The target was a bacterial RNA 2',3'-cyclic phosphodiesterase, with the sequence: MDAQKNIRAFLAVELSEEVLQAVDLLQAKLKKEIKGKISWTKSQGNHITLKFFGNIDKDDIKNICAVVEKQVALVLPLSLTIEKMGVFPDARRPRVLWLGATGDVEELTALQIKMESDFEGIGFERENRPFRAHLTLGRIKIPQETTGISESLSKYCNCTIGEFSCRELVLFQSKLTPQGAVYTKLKKFNFSG

The starting design was a 63-residue minibinder, with the sequence: MDLNKIRDVLFYIAMDENGLLSYYKDFAEEKGDDSVDTLIAFLKKYNPDFDEYDEKFVREYFS

Folding the sequences together gives this model.
Amino acid sequence: MDAQKNIRAFLAVELSEEVLQAVDLLQAKLKKEIKGKISWTKSQGNHITLKFFGNIDKDDIKNICAVVEKQVALVLPLSLTIEKMGVFPDARRPRVLWLGATGDVEELTALQIKMESDFEGIGFERENRPFRAHLTLGRIKIPQETTGISESLSKYCNCTIGEFSCRELVLFQSKLTPQGAVYTKLKKFNFSG
Amino acid sequence: MDLNKIRDVLFYIAMDENGLLSYYKDFAEEKGDDSVDTLIAFLKKYNPDFDEYDEKFVREYFS
């Protein structure tokens, strides 16, 4: 029985460089307006994850690619908008500050659901949490000692950050290091059209 | 421990709940222990922002 080299991989939507820069500018404003202990997201981690596969080998990669290629061929490019600010779990005890995704998000969700079913058919466990397209901006470590959240929510709840055309999905490798996770692109999958 | 609670902690502490879950499972198996102390040890090793406030949150989450 041959030993196989395994990797961790996930499927995601990348943001455009223009939208990423707009998110960075918003985050810089928030760092000035919100006071407290906050762990802010680094820019290279800004993507919308559709599915994490866990530990996979080269045969798994082939099977994953076949599912994704089949499904993206049925989908026209999607227009997505990054807008609206919120917190998880709620405004009373906010722990995660996020931006939402709108536009063709129902179509993206439908694609995610179809692929989740196909991935289950080839042995990948379903995610129990419902898919929610969002970008995490930061984590609030001490909500009771953090100020400016309510003001920022009021100021930015209807703010449009940017719009982009989602024309592809990307399969990433995730490698864990003492400095955190590092992502490498393995393959791109173009939508129809 | 409850996988959903572990996922919650990985989401709230490290913003990567599903990617880190498979690494944590390997870490816990190698150590022979799936406990709050092992989860905290994992997070300290692989999350440079992890501090005493994060540790308190994790312990309270499982209490």

The site combined exposed hydrophobic side chains, mostly on β-strands, with several basic residues. Helix 1 of the binder lay against target Phe88, Val96, Arg129 and Arg139, while helix 2 met Arg8, Phe52 and Leu176. Helix 3 also reached target Leu176, and the following loop and helix 4 faced Lys37, Lys141 and Ile142. All structures and binding effects described here were computed rather than measured. Each round edited the working design, meaning the best design up to that point.

## Round 1: Gly19→Phe

Gly19→Phe, in helix 2, was predicted to render the binder more potent at binding the target. The glycine had only grazed target Phe52, whereas the new ring rested against Phe52, Ser174, Leu176 and Ala181. A side chain here probably helped by occupying surface that glycine left uncovered. The edit was carried forward.

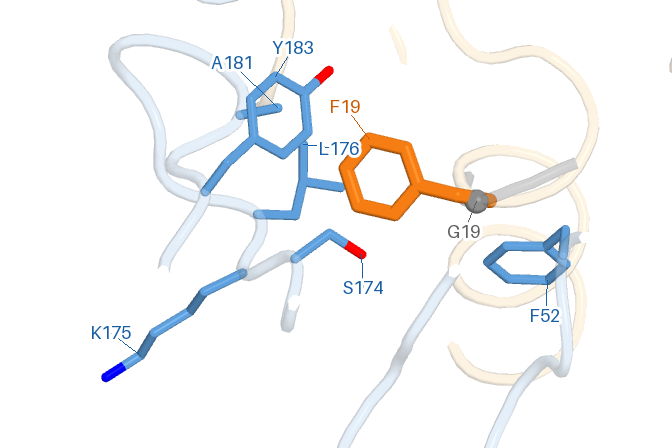
Gly19→Phe, with the old residue in gray, the new side chain in orange and target residues, including Phe52, Ser174, Leu176 and Ala181, in blue. Only one of the repeated predictions is pictured each time, with dashes for its possible hydrogen bonds; only those that persist from model to model count as bonds in the text.

## Round 2: Phe11→Leu

With Phe11→Leu, in helix 1, the modelled binder appeared to bind less tightly. Phenylalanine had lain against target Phe88 and Val96, but leucine made only a backbone hydrogen bond to Arg139. Although also hydrophobic, leucine presumably lacked the reach and flat face needed to cover this patch. Phe11 was retained.

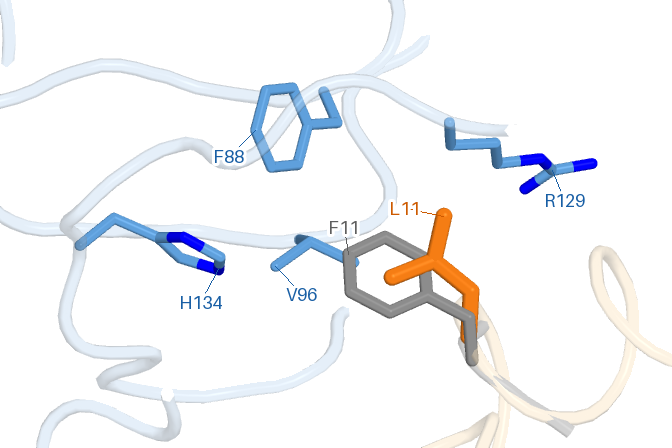
Phe11→Leu beside target Phe88, Val96, Arg129 and His134.

## Round 3: Met15→Gly

For Met15→Gly, in the loop after helix 1, the computed verdict was a gain. Methionine had contacted target Thr41 and Gly45, while glycine merely brushed Arg139, so the local contacts did not explain the result. Elsewhere, binder Arg7 and Asn18 gained hydrogen bonds to target Asn128 and Glu127, respectively, perhaps because a less bulky loop let the flanking helices settle. Gly15 joined the working design.

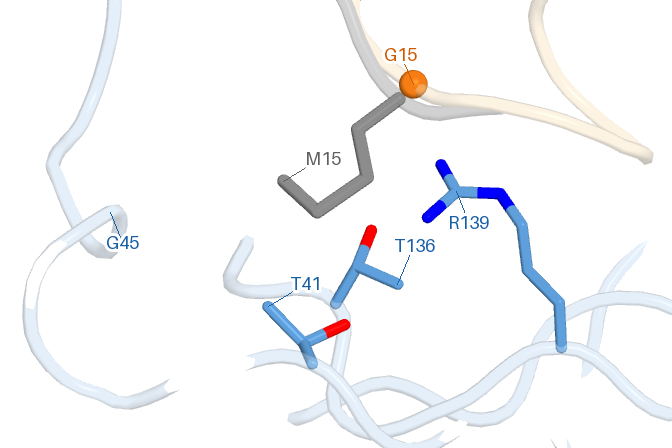
Met15→Gly with target Thr41, Gly45, Thr136 and Arg139.

## Round 4: Tyr23→Asp

With Tyr23→Asp, in helix 2, predicted affinity fell sharply. Tyrosine had packed against target Arg8, Lys175 and Leu176 and hydrogen-bonded to the backbone of Ser174 and Leu176. Aspartate reached only Arg8, forming a salt bridge, and binder Asn4 and Arg7 lost polar contacts as well. A complementary charge was apparently a poor substitute for a ring that provided both packing and a well-placed hydroxyl. The edit was discarded.

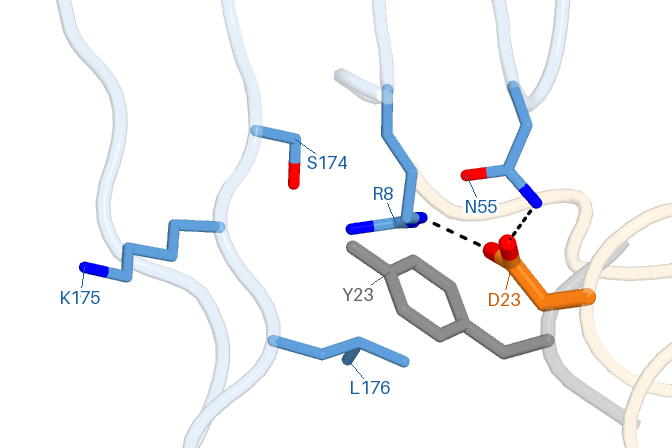
Tyr23→Asp among target Arg8, Ser174, Lys175 and Leu176.

## Round 5: Asn4→Asp

In the Asn4→Asp variant, predicted recognition of the target was essentially unchanged. This helix 1 position kept its backbone hydrogen bond to target Arg129 and added a salt bridge to it. Exposed ion pairs often repay little more than the cost of shedding water, which may have been the case here. The working design kept Asn4.

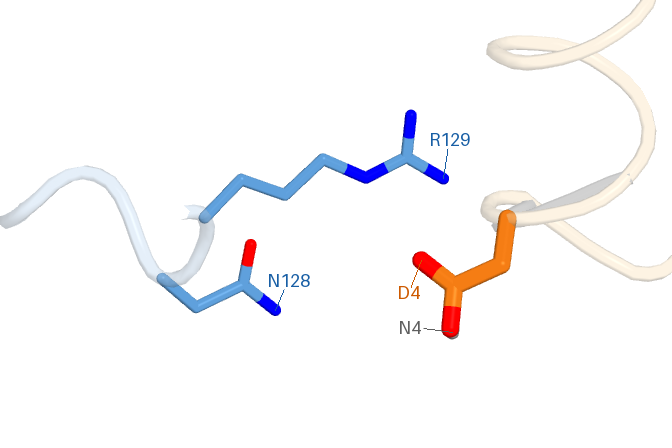
Asn4→Asp next to target Asn128 and Arg129.

## Round 6: Tyr53→Asp

Once Tyr53→Asp was made in helix 4, the binder was expected to grip the target about as tightly as the working design did. Tyrosine had leaned on target Lys37 and Ile142; aspartate kept the Ile142 contact and formed a salt bridge with Lys37. Unlike the ring at binder position 23, this one seemed dispensable. The edit was not adopted.

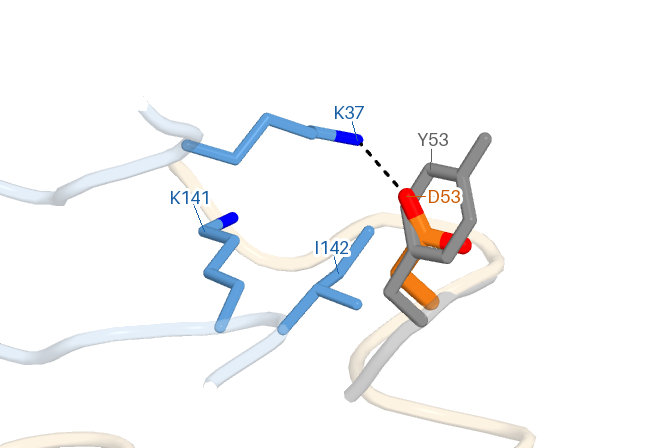
Tyr53→Asp with target Lys37, Lys141 and Ile142.

## Round 7: Positions 8, 22 and 49

Together, Asp8→Ser, Ser22→Trp and Asp49→Trp were predicted to make the binder far less potent at binding. In helix 1, Ser8 replaced a salt bridge to target Arg129 with a hydrogen bond. In helix 2, Trp22 lay against target Phe52 and Gly54 but gave up the serine's hydrogen bonds to Arg8. In the loop after helix 3, Trp49 kept a backbone hydrogen bond to target Lys141 but lost hold of Ser39. The loss of polar pairings probably mattered, although no single edit could be blamed. None was kept.

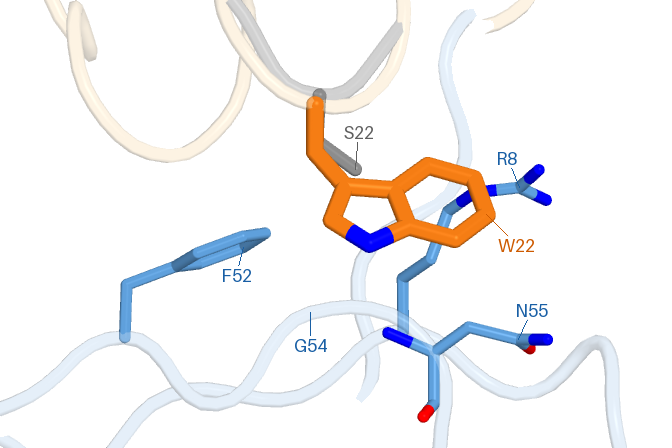
Ser22→Trp beside target Arg8, Phe52, Gly54 and Asn55.

## Round 8: Positions 11, 19 and 49

With Phe11→Glu, Phe19→Tyr and Asp49→Pro, the modelled binder appeared to bind much less tightly. Glu11 lost the packing against target Phe88 and Val96, a hydrophobic patch ill suited to a carboxylate. Tyr19 retained only target Phe52 from the phenylalanine's partners, and Pro49 lost the hydrogen bonds to target Ser39 and Lys141. The change at position 11 echoed round 2, but its share of the loss could not be isolated. The working design stood.

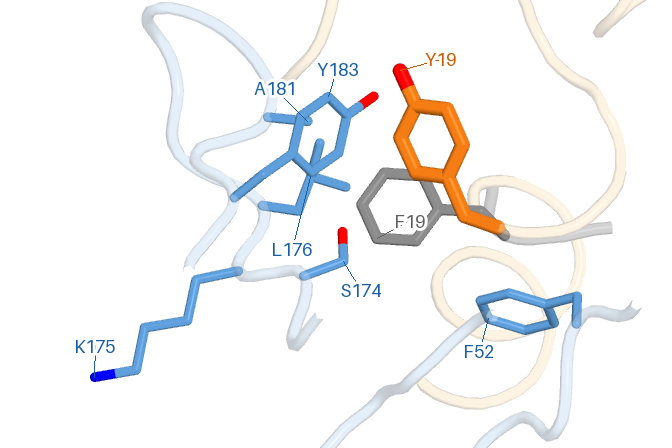
Phe19→Tyr among target Phe52, Ser174, Leu176, Ala181 and Tyr183.

## Round 9: Positions 13, 17 and 33

For Ile13→Val, Glu17→Pro and Asp33→Ala, the computed verdict was neutral. Ile13, in helix 1, had skimmed target Arg95 and Arg139, and valine still skimmed the latter. Position 17, in helix 2, lost a faint contact with target Arg129, while loop position 33 had no stable contact before or after. Binder Asn4 and Arg7 also lost polar contacts, suggesting that these contributed little. The edits were set aside.

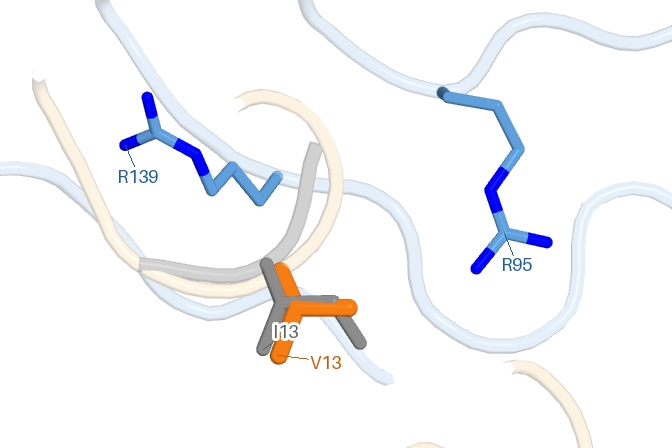
Ile13→Val near target Arg95 and Arg139.

## Round 10: Positions 11, 14 and 23

With Phe11→Leu, Ala14→Asn and Tyr23→Gln, predicted affinity fell steeply. Leu11 reached target Phe88 but not Val96, and position 14, in helix 1, remained in only glancing contact with Arg139. Gln23 still lay against target Arg8 and Leu176 but lacked the tyrosine's hydrogen bonds to the target backbone. Rounds 2 and 4 made both aromatic replacements plausible causes, though their effects were not separable here. All three edits were dropped.

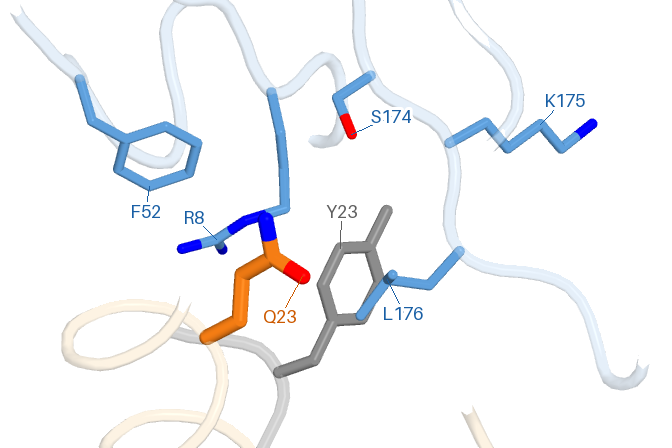
Tyr23→Gln with target Arg8, Phe52, Ser174, Lys175 and Leu176.

## Round 11: Positions 3, 6 and 19

In the variant combining Leu3→Lys, Ile6→Val and Phe19→Glu, predicted recognition of the target was better. In helix 1, position 3 went from no stable contact to brushing target Glu125, and position 6 stayed out of contact. Glu19 gave up the ring's contacts with target Lys175, Leu176 and Ala181, but packed against Phe52 and Tyr183 and hydrogen-bonded to Ser174 and Tyr183. Binder Tyr23 also gained a hydrogen bond to target Ser174.

This part of the target offered hydroxyl groups as well as nonpolar surface, and glutamate could plausibly satisfy both through its carboxylate and methylenes. Its contribution was not isolated, however, and all three edits were carried forward.

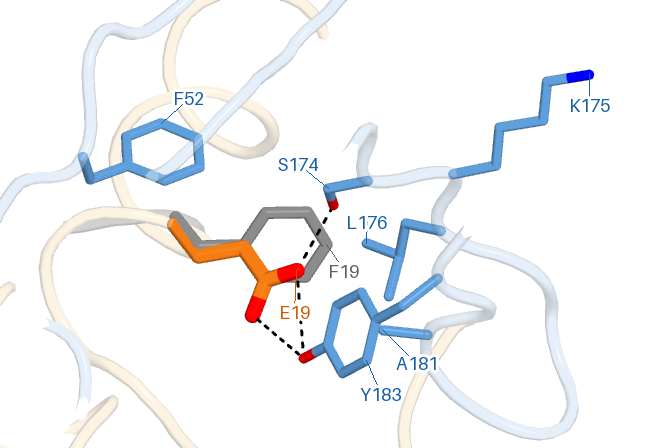
Phe19→Glu among target Phe52, Ser174, Leu176 and Tyr183.

## Round 12: Positions 18, 42 and 53

Once Asn18→Thr, Phe42→Thr and Tyr53→Leu were made, the binder was expected to grip far more loosely than the working design did. In helix 2, Thr18 lost the hydrogen bond to target Glu127 and scarcely reached Phe52, against which asparagine had packed. In helix 3, Thr42 lost the ring's contact with target Leu176. Leu53 preserved the packing against target Lys37 and Ile142, so the short threonines were the likelier causes, although neither was tested alone. The edits were rejected.

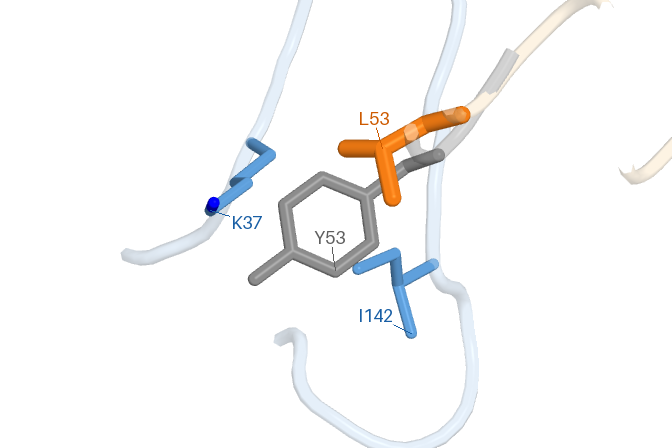
Tyr53→Leu beside target Lys37 and Ile142.

## Round 13: Tyr12→Gln

Tyr12→Gln, in helix 1, was predicted to leave the binder neither more nor less potent at binding. Tyrosine had rested on target Pro89 and Arg95, and glutamine rested on Phe88 and Arg95. Elsewhere, binder Asp54 gained a salt bridge to target Arg95, while binder Glu17 lost its own to target Arg129. These exchanges may have balanced, and Tyr12 was retained.

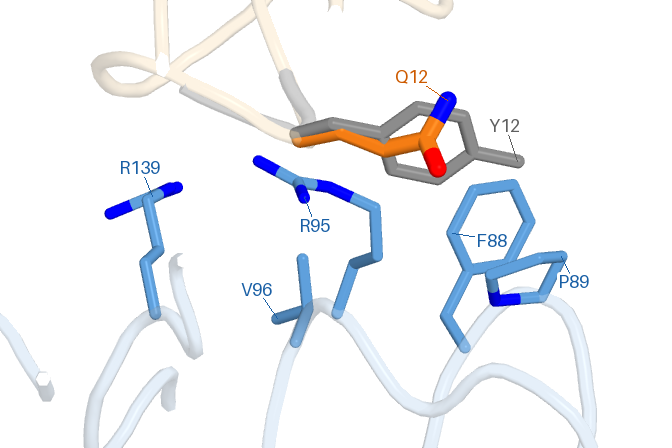
Tyr12→Gln with target Phe88, Pro89, Arg95 and Val96.

## Round 14: Asp51→Ile

With Asp51→Ile, in the loop before helix 4, the modelled binder appeared to bind about as tightly. Aspartate had packed against target Lys141 and formed a salt bridge with it; isoleucine instead lay against Lys37, Lys141 and Ile142. Lysine has a long hydrocarbon stem, so nonpolar contact may have compensated for the missing ion pair. Asp51 stayed in the working design.

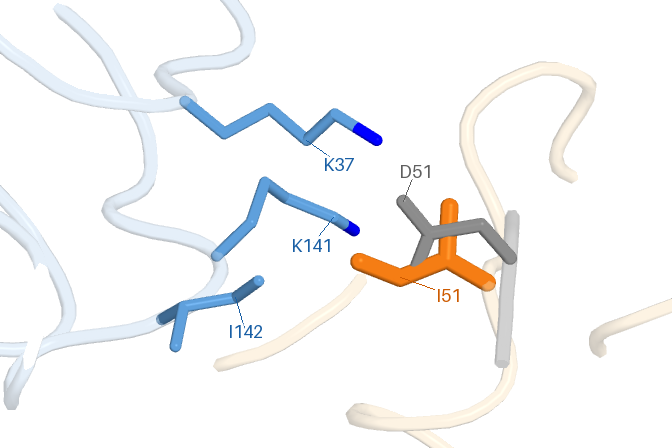
Asp51→Ile among target Lys37, Lys141 and Ile142.

## Round 15: Asp51→Val

For Asp51→Val, the computed verdict was likewise neutral. Valine traded the salt bridge for packing against target Lys37 and Lys141. As with isoleucine, binder Tyr53 and Asp54 lost their packing against those lysines, suggesting that contact was redistributed rather than added. The edit was not kept.

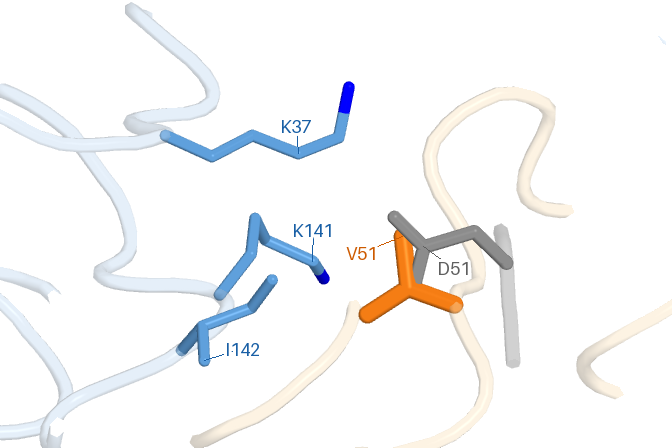
Asp51→Val among target Lys37, Lys141 and Ile142.

## The resulting design

The best design overall differed from the start by Leu3→Lys, Ile6→Val, Met15→Gly and Gly19→Glu. It was predicted to bind far better than the starting design, and its interface was modelled with confidence.

Its sequence was: MDKNKVRDVLFYIAGDENELLSYYKDFAEEKGDDSVDTLIAFLKKYNPDFDEYDEKFVREYFS

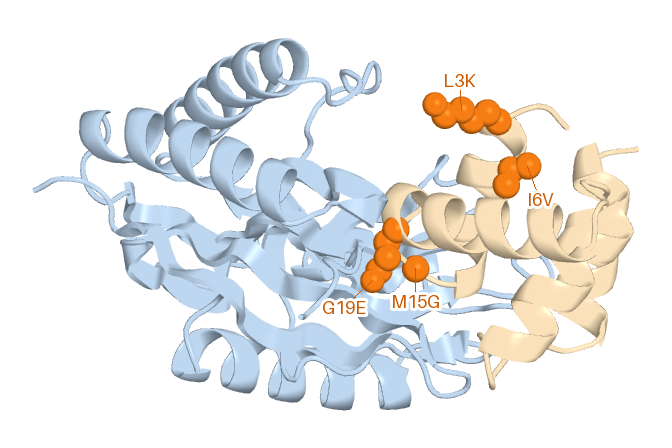
The whole final complex, with the target in pale blue, the binder in pale orange and the side chains that differ from the start as orange spheres.

## What the target asked of a binder

The predictions favored aromatic anchors at binder positions 11 and 23: phenylalanine over target Phe88 and Val96, and tyrosine linking target Arg8 to the backbone of Ser174 and Leu176. At binder position 19 they favored a side chain engaging both target Phe52 and Ser174, as phenylalanine did by packing and glutamate, in the best combination, did with added hydrogen bonds. Glycine was preferred to methionine at loop position 15.

Combined edits suggested, less firmly, keeping binder Phe42 against target Leu176, and keeping the polar binder residues Asp8, Asn18, Ser22 and Asp49 paired with target Arg129, Glu127, Arg8 and Ser39, respectively. Binder positions 4, 12, 51 and 53 tolerated the single substitutions tried without improving. The predictions argued against replacing either aromatic anchor with a smaller or nonaromatic polar side chain, and against relying on charge alone: although the site was rich in basic residues, no single edit to aspartate improved predicted binding, even when it formed a new salt bridge.